The target is a Cupin 2 conserved barrel domain-containing protein.

Target sequence: MGGIRLPRWAERTMSRRVPDLVIGEAERPYLRRWWIIPRNRFFNLYLHDVLRSDDDRALHDHPWWNVSVVLAGRYIEHTIAAGGIEHRAERAAGSFVFRRARQAHRLEVLPGERAVTLFITGPRLREWGFHCTKAGWVHWQDFTAGDNGELVGRGCGEDA

Starting nanobody, numbered sequentially rather than by an antibody scheme: QVQLVESGGGMVQPGGSLRLSCAASGFTFELSVMSWVRRAPGKGPEWVSVIDEDGFLISYADSVEGRFTISRDNAKNTLYLQMNSLKPEDTALYYCARNKNKTRPEKGYWGQGTQVTVSS

Predicted complex (target, then binder):
Amino acid sequence: MGGIRLPRWAERTMSRRVPDLVIGEAERPYLRRWWIIPRNRFFNLYLHDVLRSDDDRALHDHPWWNVSVVLAGRYIEHTIAAGGIEHRAERAAGSFVFRRARQAHRLEVLPGERAVTLFITGPRLREWGFHCTKAGWVHWQDFTAGDNGELVGRGCGEDA
Amino acid sequence: QVQLVESGGGMVQPGGSLRLSCAASGFTFELSVMSWVRRAPGKGPEWVSVIDEDGFLISYADSVEGRFTISRDNAKNTLYLQMNSLKPEDTALYYCARNKNKTRPEKGYWGQGTQVTVSS
């Protein structure tokens, strides 16, 4: 991804600090996260380096309200509009996006692209999950459940 | 004092399933990133999976992705690993681990481990 111009504080953070959390393979991570302040119950500030799309699964919501400020690069946000119609919006450097906890979305990052964001969350106030067309809201644990006899690898499930 | 107690291991045939549990105490579990690590006979530790505080950010080692599922129940201070389609190479001692916080000097916090043996 050419042409990224980060604020100096973000560049310094990413170049000088080991990420606090890495998701994905060590040499091909999906996401890197730095805690800008110590983790706490009230609100959190993260610097995110977003390198890959969310899986092509149902849209998800969050346990807290959140704000994304795109500092560099871009991603495509998929949401559900009235009537169940999926909408797409490009979020590029300078974008400010507030989301209520119940607002469902999925992020797409095109090949060869990335996004660096400041991600801000409020306090945890609910359980989160996935929004399925037929099953409705499915708790994240049920959506991701293994083969032990419950929602075995089915995500949203299928009509029999 | 930090305590992590793993359970749920055992012997299964290839293709079988097991569910591991890790009971946590002595720290704020809901604010901690947690991992599973395993140690096969004659080998060093291998990272298996990581889960963030809310179960939102999850990652797996390539060798287990699609077969294993990490989860957590913050109300019960418990971490889980559902292991499906087990293979002989999954035979190992499985540890629950608390990920270190960069702003606090901490020793590794691993439990005693629970043995998983996959054999015909």

All structures and binding outcomes here are computed, not measured.

## Design 1: K102A and R104G

In the binder's CDR3, Lys102 rests against target Val18, while Arg104 has no lasting contact. Under K102A and R104G, the predicted interface becomes stronger, and this becomes the working design.

Ala102 makes backbone-to-backbone hydrogen bonds with target Pro19 and Asp20 and packs against Pro19 and Leu21, although framework Asp62 and Thr69 lose some packing. A small side chain probably lets the backbones meet, but Gly104 may also contribute.

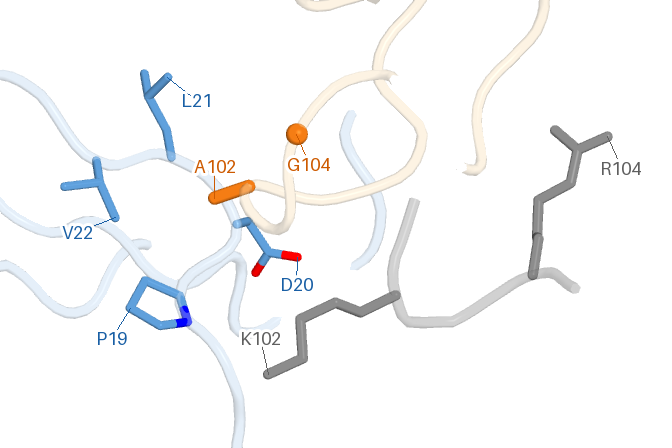
K102A and R104G, with old side chains in gray, new in orange, and target Pro19 to Val22 in blue. In every panel, a dashed line is a polar contact in that particular model; the discussion ignores those that don't recur across predictions.

## Design 2: F56P and A102T

CDR2 Phe56 lies against target His60, His62 and Trp128, and binder Ala102 holds the new backbone pairing. When F56P and A102T enter the working design, predicted binding is greatly weakened.

No reliable pose emerges. Losing the aromatic ring and putting a branched side chain at 102 could each be costly.

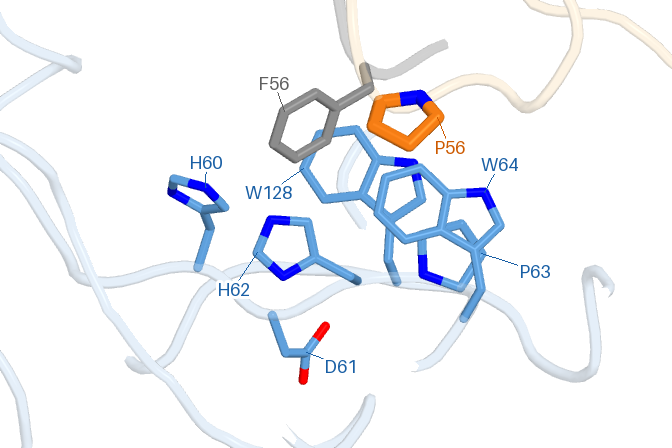
F56P beside target His60, His62 and Trp128.

## Design 3: T28S and K100Y

Binder Thr28 grazes target Arg41, and binder Lys100 has no steady partner. Modelled binding under T28S and K100Y is impaired.

Ser28 still grazes Arg41 and Tyr100 finds no partner either, so the contacts do not explain the loss.

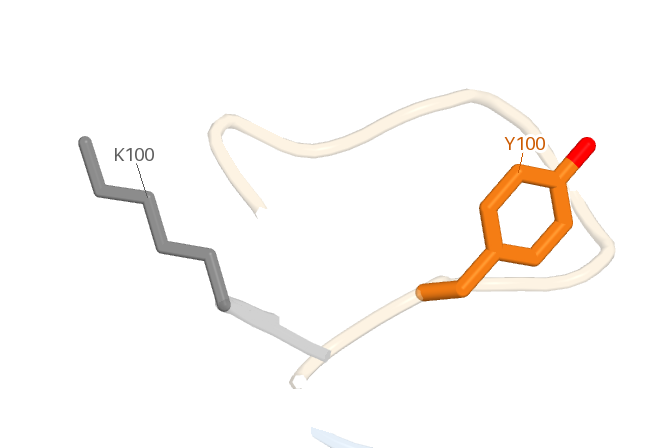
K100Y, with no target residue close enough to draw.

## Design 4: T28E and E53T

Binder Thr28 is peripheral, whereas CDR2 Glu53 packs along target Arg39 and forms a salt bridge with it. For T28E with E53T, the computed result is a large loss of binding relative to the working design.

The binder cannot be placed with confidence. Threonine cannot replace the salt bridge, which makes E53T the likelier cause.

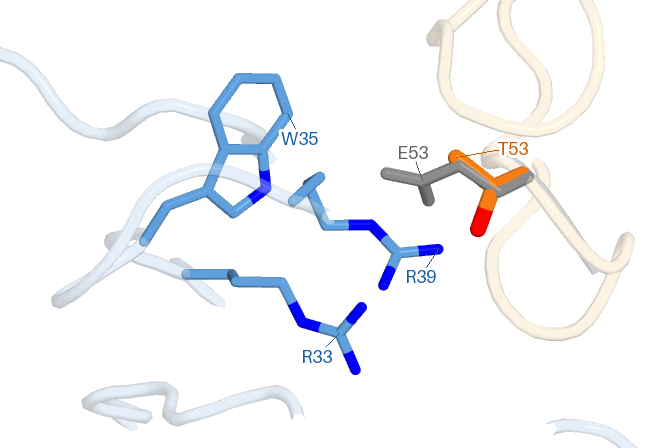
E53T laid onto the earlier pose, near target Arg33, Trp35 and Arg39.

## Design 5: E30D and A102V

CDR1 Glu30 pairs with target Arg41, and binder Ala102 sits along target Pro19 to Leu21. Under E30D and A102V, predicted affinity hardly moves, and neither mutation is kept.

Asp30 retains Arg41 and adds a salt bridge and a backbone hydrogen bond to target Arg124, while Val102 loses steady contact. A gain at one site may offset a loss at the other.

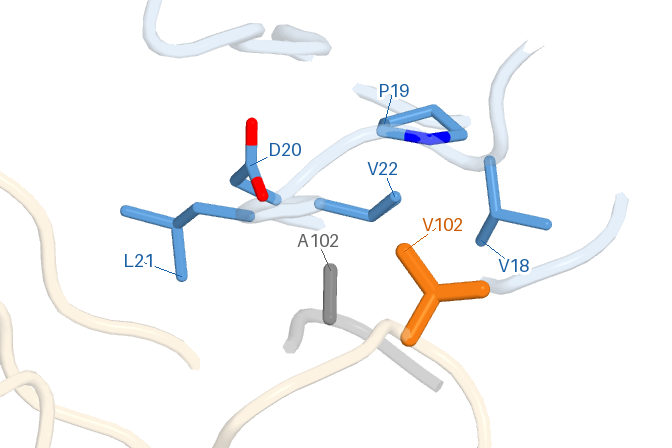
A102V beside the target stretch from Val18 to Val22.

## Design 6: D54M and K100M

CDR2 Asp54 touches target Pro63, hydrogen-bonds to Trp64, pairs with Arg124 and makes a backbone hydrogen bond to Trp128. Binder Lys100 has no regular contact. For the variant with D54M and K100M, the expected strength of binding shrinks sharply.

The pose is uncertain. Methionine offers neither the charge nor the hydrogen bonding of a carboxylate, so I suspect position 54.

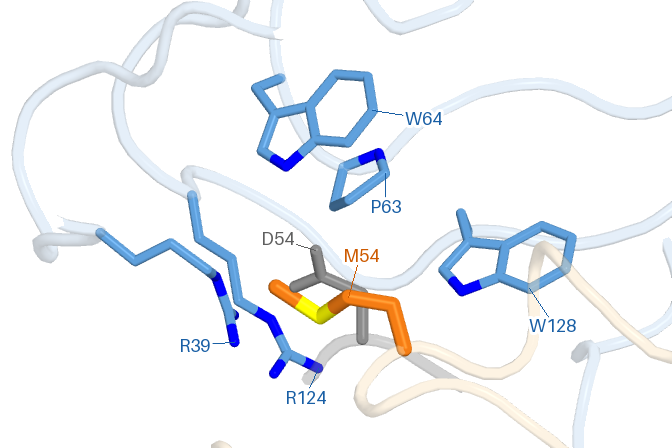
D54M among target Pro63, Trp64, Arg124 and Trp128.

## Design 7: F56N and N101R

Binder Phe56 occupies the target's histidine and tryptophan patch, and binder Asn101 brushes target Pro19 and Asp20. Under F56N and N101R, the modelled interface becomes much weaker.

There is no dependable complex to inspect. Asparagine is probably a poor substitute for the ring, and arginine adds positive charge near an already arginine-rich surface.

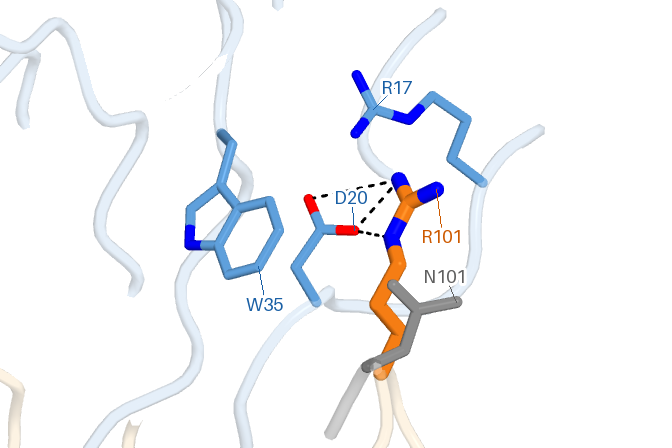
N101R with target Arg17, Asp20 and Trp35.

## Design 8: T28Q and A102R

Binder Thr28 just reaches target Arg41, while binder Ala102 bonds to the target backbone. When T28Q and A102R are introduced, predicted binding is severely weakened.

Gln28 remains marginal. Arg102 loses the backbone bonds and only skims target Asp20 and Trp35, while binder Asn101 shifts onto Trp35. Arginine seems too long for the close approach that alanine allows.

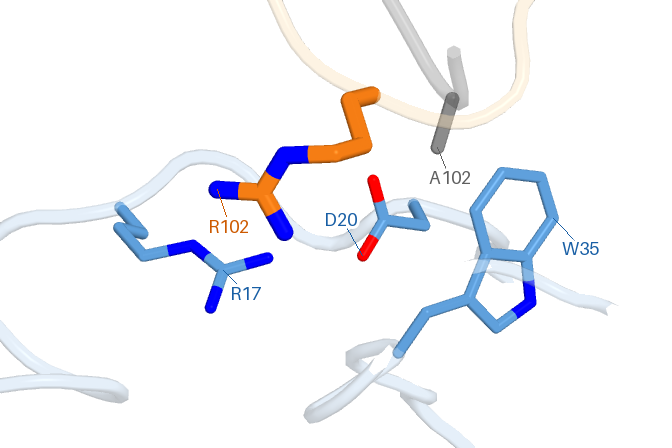
A102R near target Arg17, Asp20 and Trp35, with the old binder overlaid on the new pose.

## Design 9: E53R and I58G

Binder Glu53 pairs with target Arg39, and binder Ile58 lightly touches target Ile23 and Trp140. Computed binding under E53R and I58G is badly impaired.

No convincing pose is found. The charge reversal probably turns attraction to Arg39 into repulsion, and glycine may also loosen CDR2.

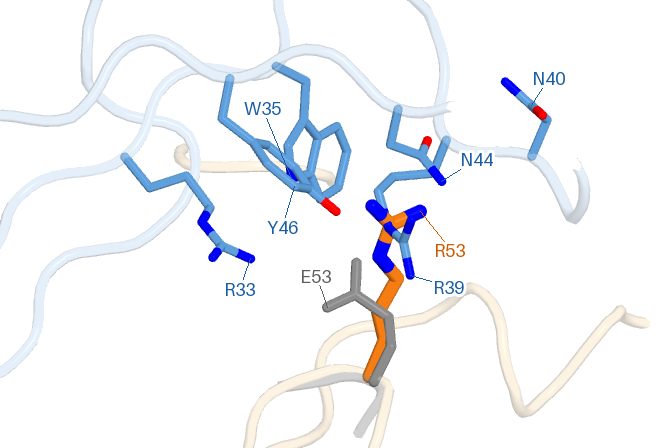
E53R laid onto the earlier pose, near target Arg33, Trp35 and Arg39.

## Design 10: E30D and V50I

Binder Glu30 bridges to target Arg41, and CDR2 Val50 contacts target Leu21. For E30D with V50I, the predicted result is a gain in binding. Both join K102A and R104G in the working design.

Asp30 and Ile50 keep the same partners. Isoleucine's extra carbon may fill space against Leu21, and the shorter acid may suit Arg41, but neither mutation is tested alone.

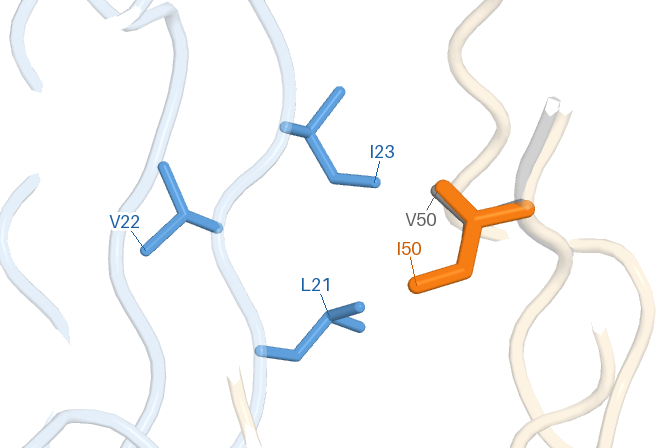
V50I beside target Leu21, Val22 and Ile23.

## Design 11: F56I and L57I

Binder Phe56 meets target His60, His62 and Trp128, and its neighbour Leu57 nestles among target Leu21, Ile23, Leu31 and Arg33. Under F56I and L57I, predicted affinity moves downward from the new working design.

Ile56 keeps Trp128 but trades the histidines for target Pro63 and Trp64, and Ile57 loses Arg33. Both remain hydrophobic, which suggests that shape matters too.

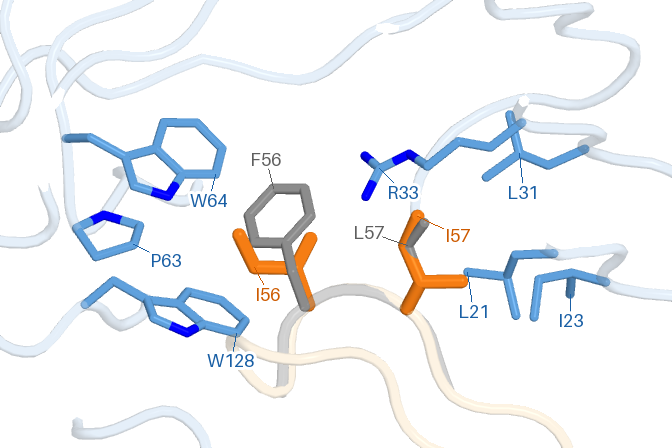
F56I and L57I with target Leu21, Ile23, Leu31, Pro63, Trp64 and Trp128.

## Design 12: D30E and N101S

Binder Asp30 pairs with target Arg41, and binder Asn101 now packs against target Val18 and Asp20. With D30E and N101S, the modelled strength of binding shrinks greatly.

Glu30 keeps the salt bridge, but Ser101 moves to target Trp35 and binder Ala102 leaves target Val22. A displaced CDR3 is a plausible cause, although undoing E30D may share the blame.

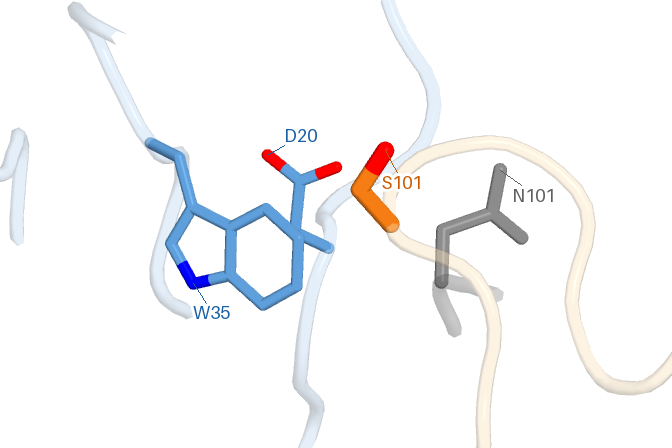
N101S near target Asp20 and Trp35, with the old binder overlaid on the new pose.

## Design 13: L31Q and E53Y

The binder's Leu31 lies against target Arg39 and Asn40, and its Glu53 pairs with that same arginine. Under L31Q and E53Y, the predicted interface becomes far weaker.

The binder's placement is unresolved. Removing both a hydrophobic neighbour and a countercharge probably leaves Arg39 poorly matched.

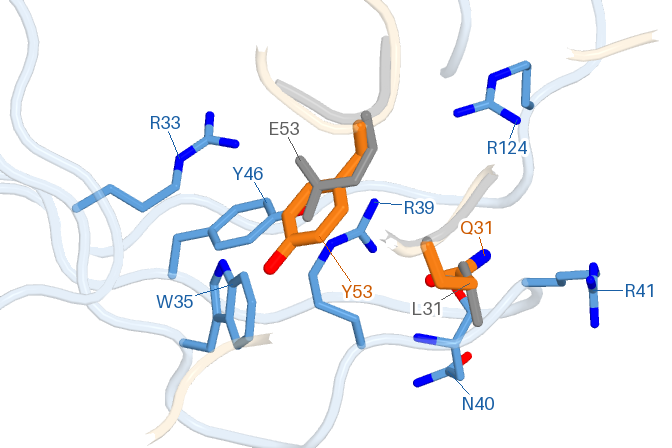
L31Q and E53Y laid onto the earlier pose, around target Arg39, Asn40 and Arg41.

## Design 14: D52N and F56P

Binder Asp52 forms a salt bridge with target Arg33, and binder Phe56 covers target His60, His62 and Trp128. When D52N and F56P enter the working design, computed binding is greatly weakened.

Asn52 only brushes target Leu21 and Arg33, and Pro56 contacts target Pro63 and Trp128 but neither histidine. The lost charge and the lost ring may both count.

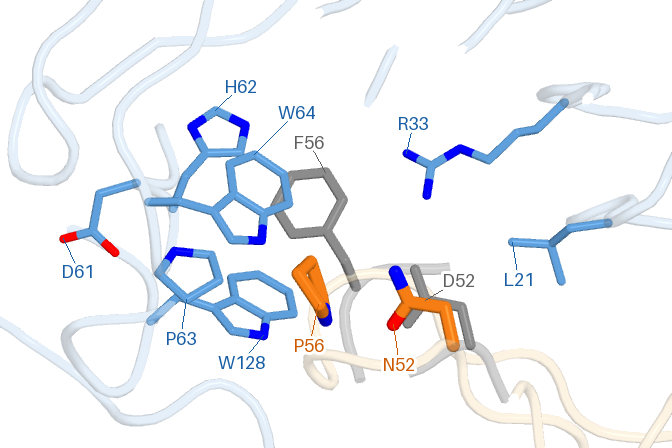
D52N and F56P with target Leu21, Arg33, Pro63 and Trp128.

## Design 15: I51W and D54Q

Binder Ile51 leans on target Trp140, while binder Asp54 ties together target Pro63, Trp64, Arg124 and Trp128. Predicted binding under I51W and D54Q is severely impaired.

No trustworthy pose results. Tryptophan may be too bulky at 51, and neutral glutamine cannot form the salt bridge to Arg124.

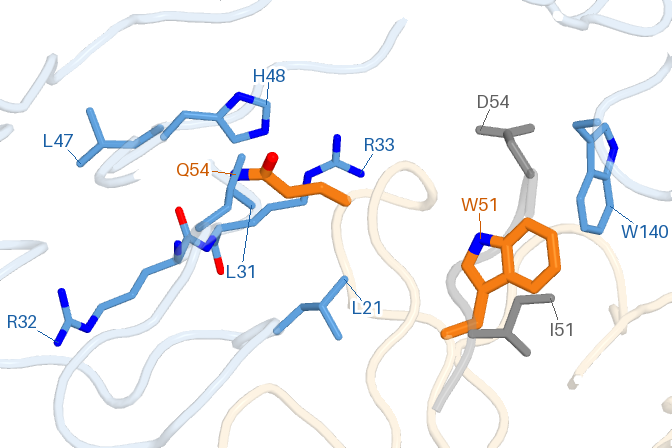
I51W and D54Q laid onto the earlier pose, with target Leu31, Arg33 and Trp140.

## Design 16: F56W and S59A

Binder Phe56 sits on the histidine patch, and binder Ser59 touches target Ile23 and hydrogen-bonds to the backbone of Gly24. For F56W with S59A, the modelled result is a large loss of binding.

Trp56 keeps phenylalanine's partners, and binder Asp30 even gains a backbone hydrogen bond to target Arg124. Ala59 retains Ile23 but loses the Gly24 bond. The missing hydroxyl, a poorer fit of the larger ring, or both could be responsible.

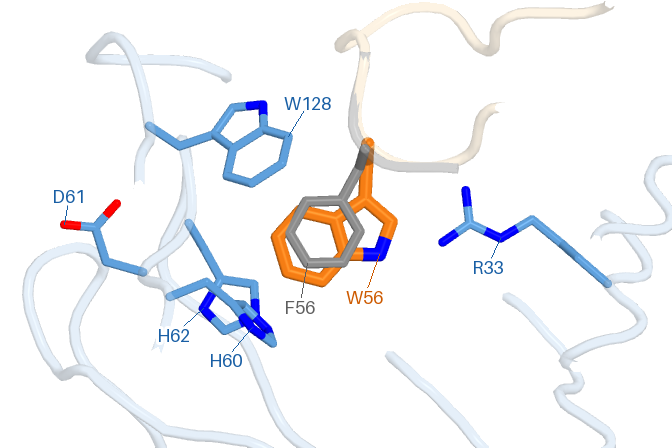
F56W beside target His60, His62 and Trp128.

## Design 17: E53R and D54S

Binder Glu53 and Asp54 pair with target Arg39 and Arg124, respectively. Under E53R and D54S, expected affinity moves steeply downward.

The complex has no well-defined pose. Both acids are gone and a positive charge is added, which probably ruins the match to these arginines.

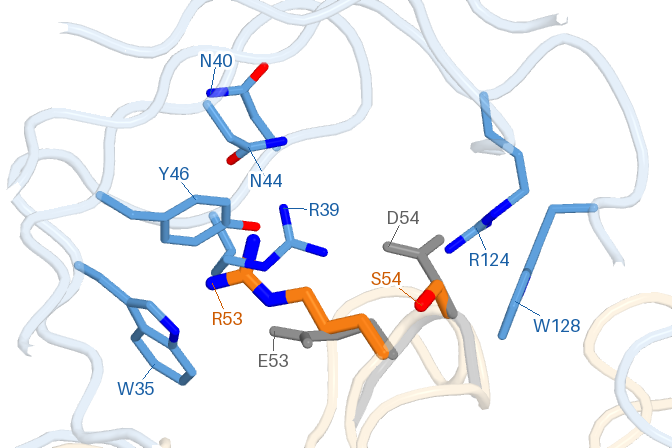
E53R and D54S laid onto the earlier pose, with target Arg39, Arg124 and Trp128.

## What the predictions favor

The best overall is design 10, carrying E30D, V50I, K102A and R104G. It is predicted to bind far better than the starting nanobody, with a confidently modelled interface.

Final sequence: QVQLVESGGGMVQPGGSLRLSCAASGFTFDLSVMSWVRRAPGKGPEWVSIIDEDGFLISYADSVEGRFTISRDNAKNTLYLQMNSLKPEDTALYYCARNKNATGPEKGYWGQGTQVTVSS

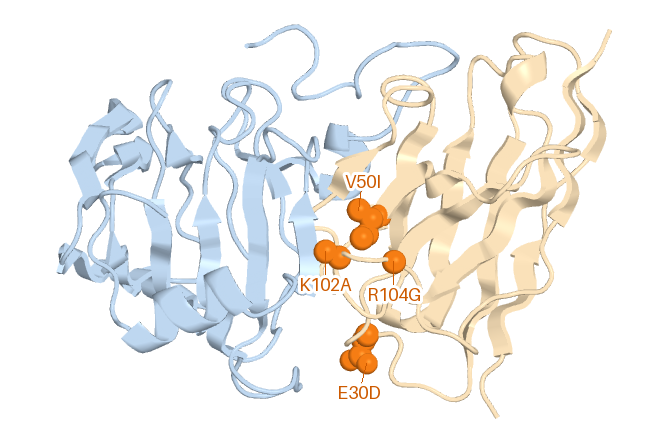
The final complex, with the target in pale blue, the binder in pale orange and side chains that differ from the start as orange spheres.

The predictions favor acids facing the target's arginines: binder Asp30 to Arg41, Asp52 to Arg33, Glu53 to Arg39 and Asp54 to Arg124. CDR2 also supplies most of the hydrophobic packing, with Phe56 against target His60, His62 and Trp128, Ile50 and Leu57 around target Leu21, and Ile51 and Ile58 on target Trp140. A hydroxyl at binder position 59 reaches the target backbone. In CDR3, the favored combination is Asn101 with a small Ala102, whose backbone can pair with target Pro19.

They disfavor neutralizing or reversing the CDR2 acids, replacing Phe56, and placing a long side chain at 102. Since every design changes two residues, the firmest lessons are those that recur with different partner mutations: keep the binder's Glu53, Asp54 and Phe56.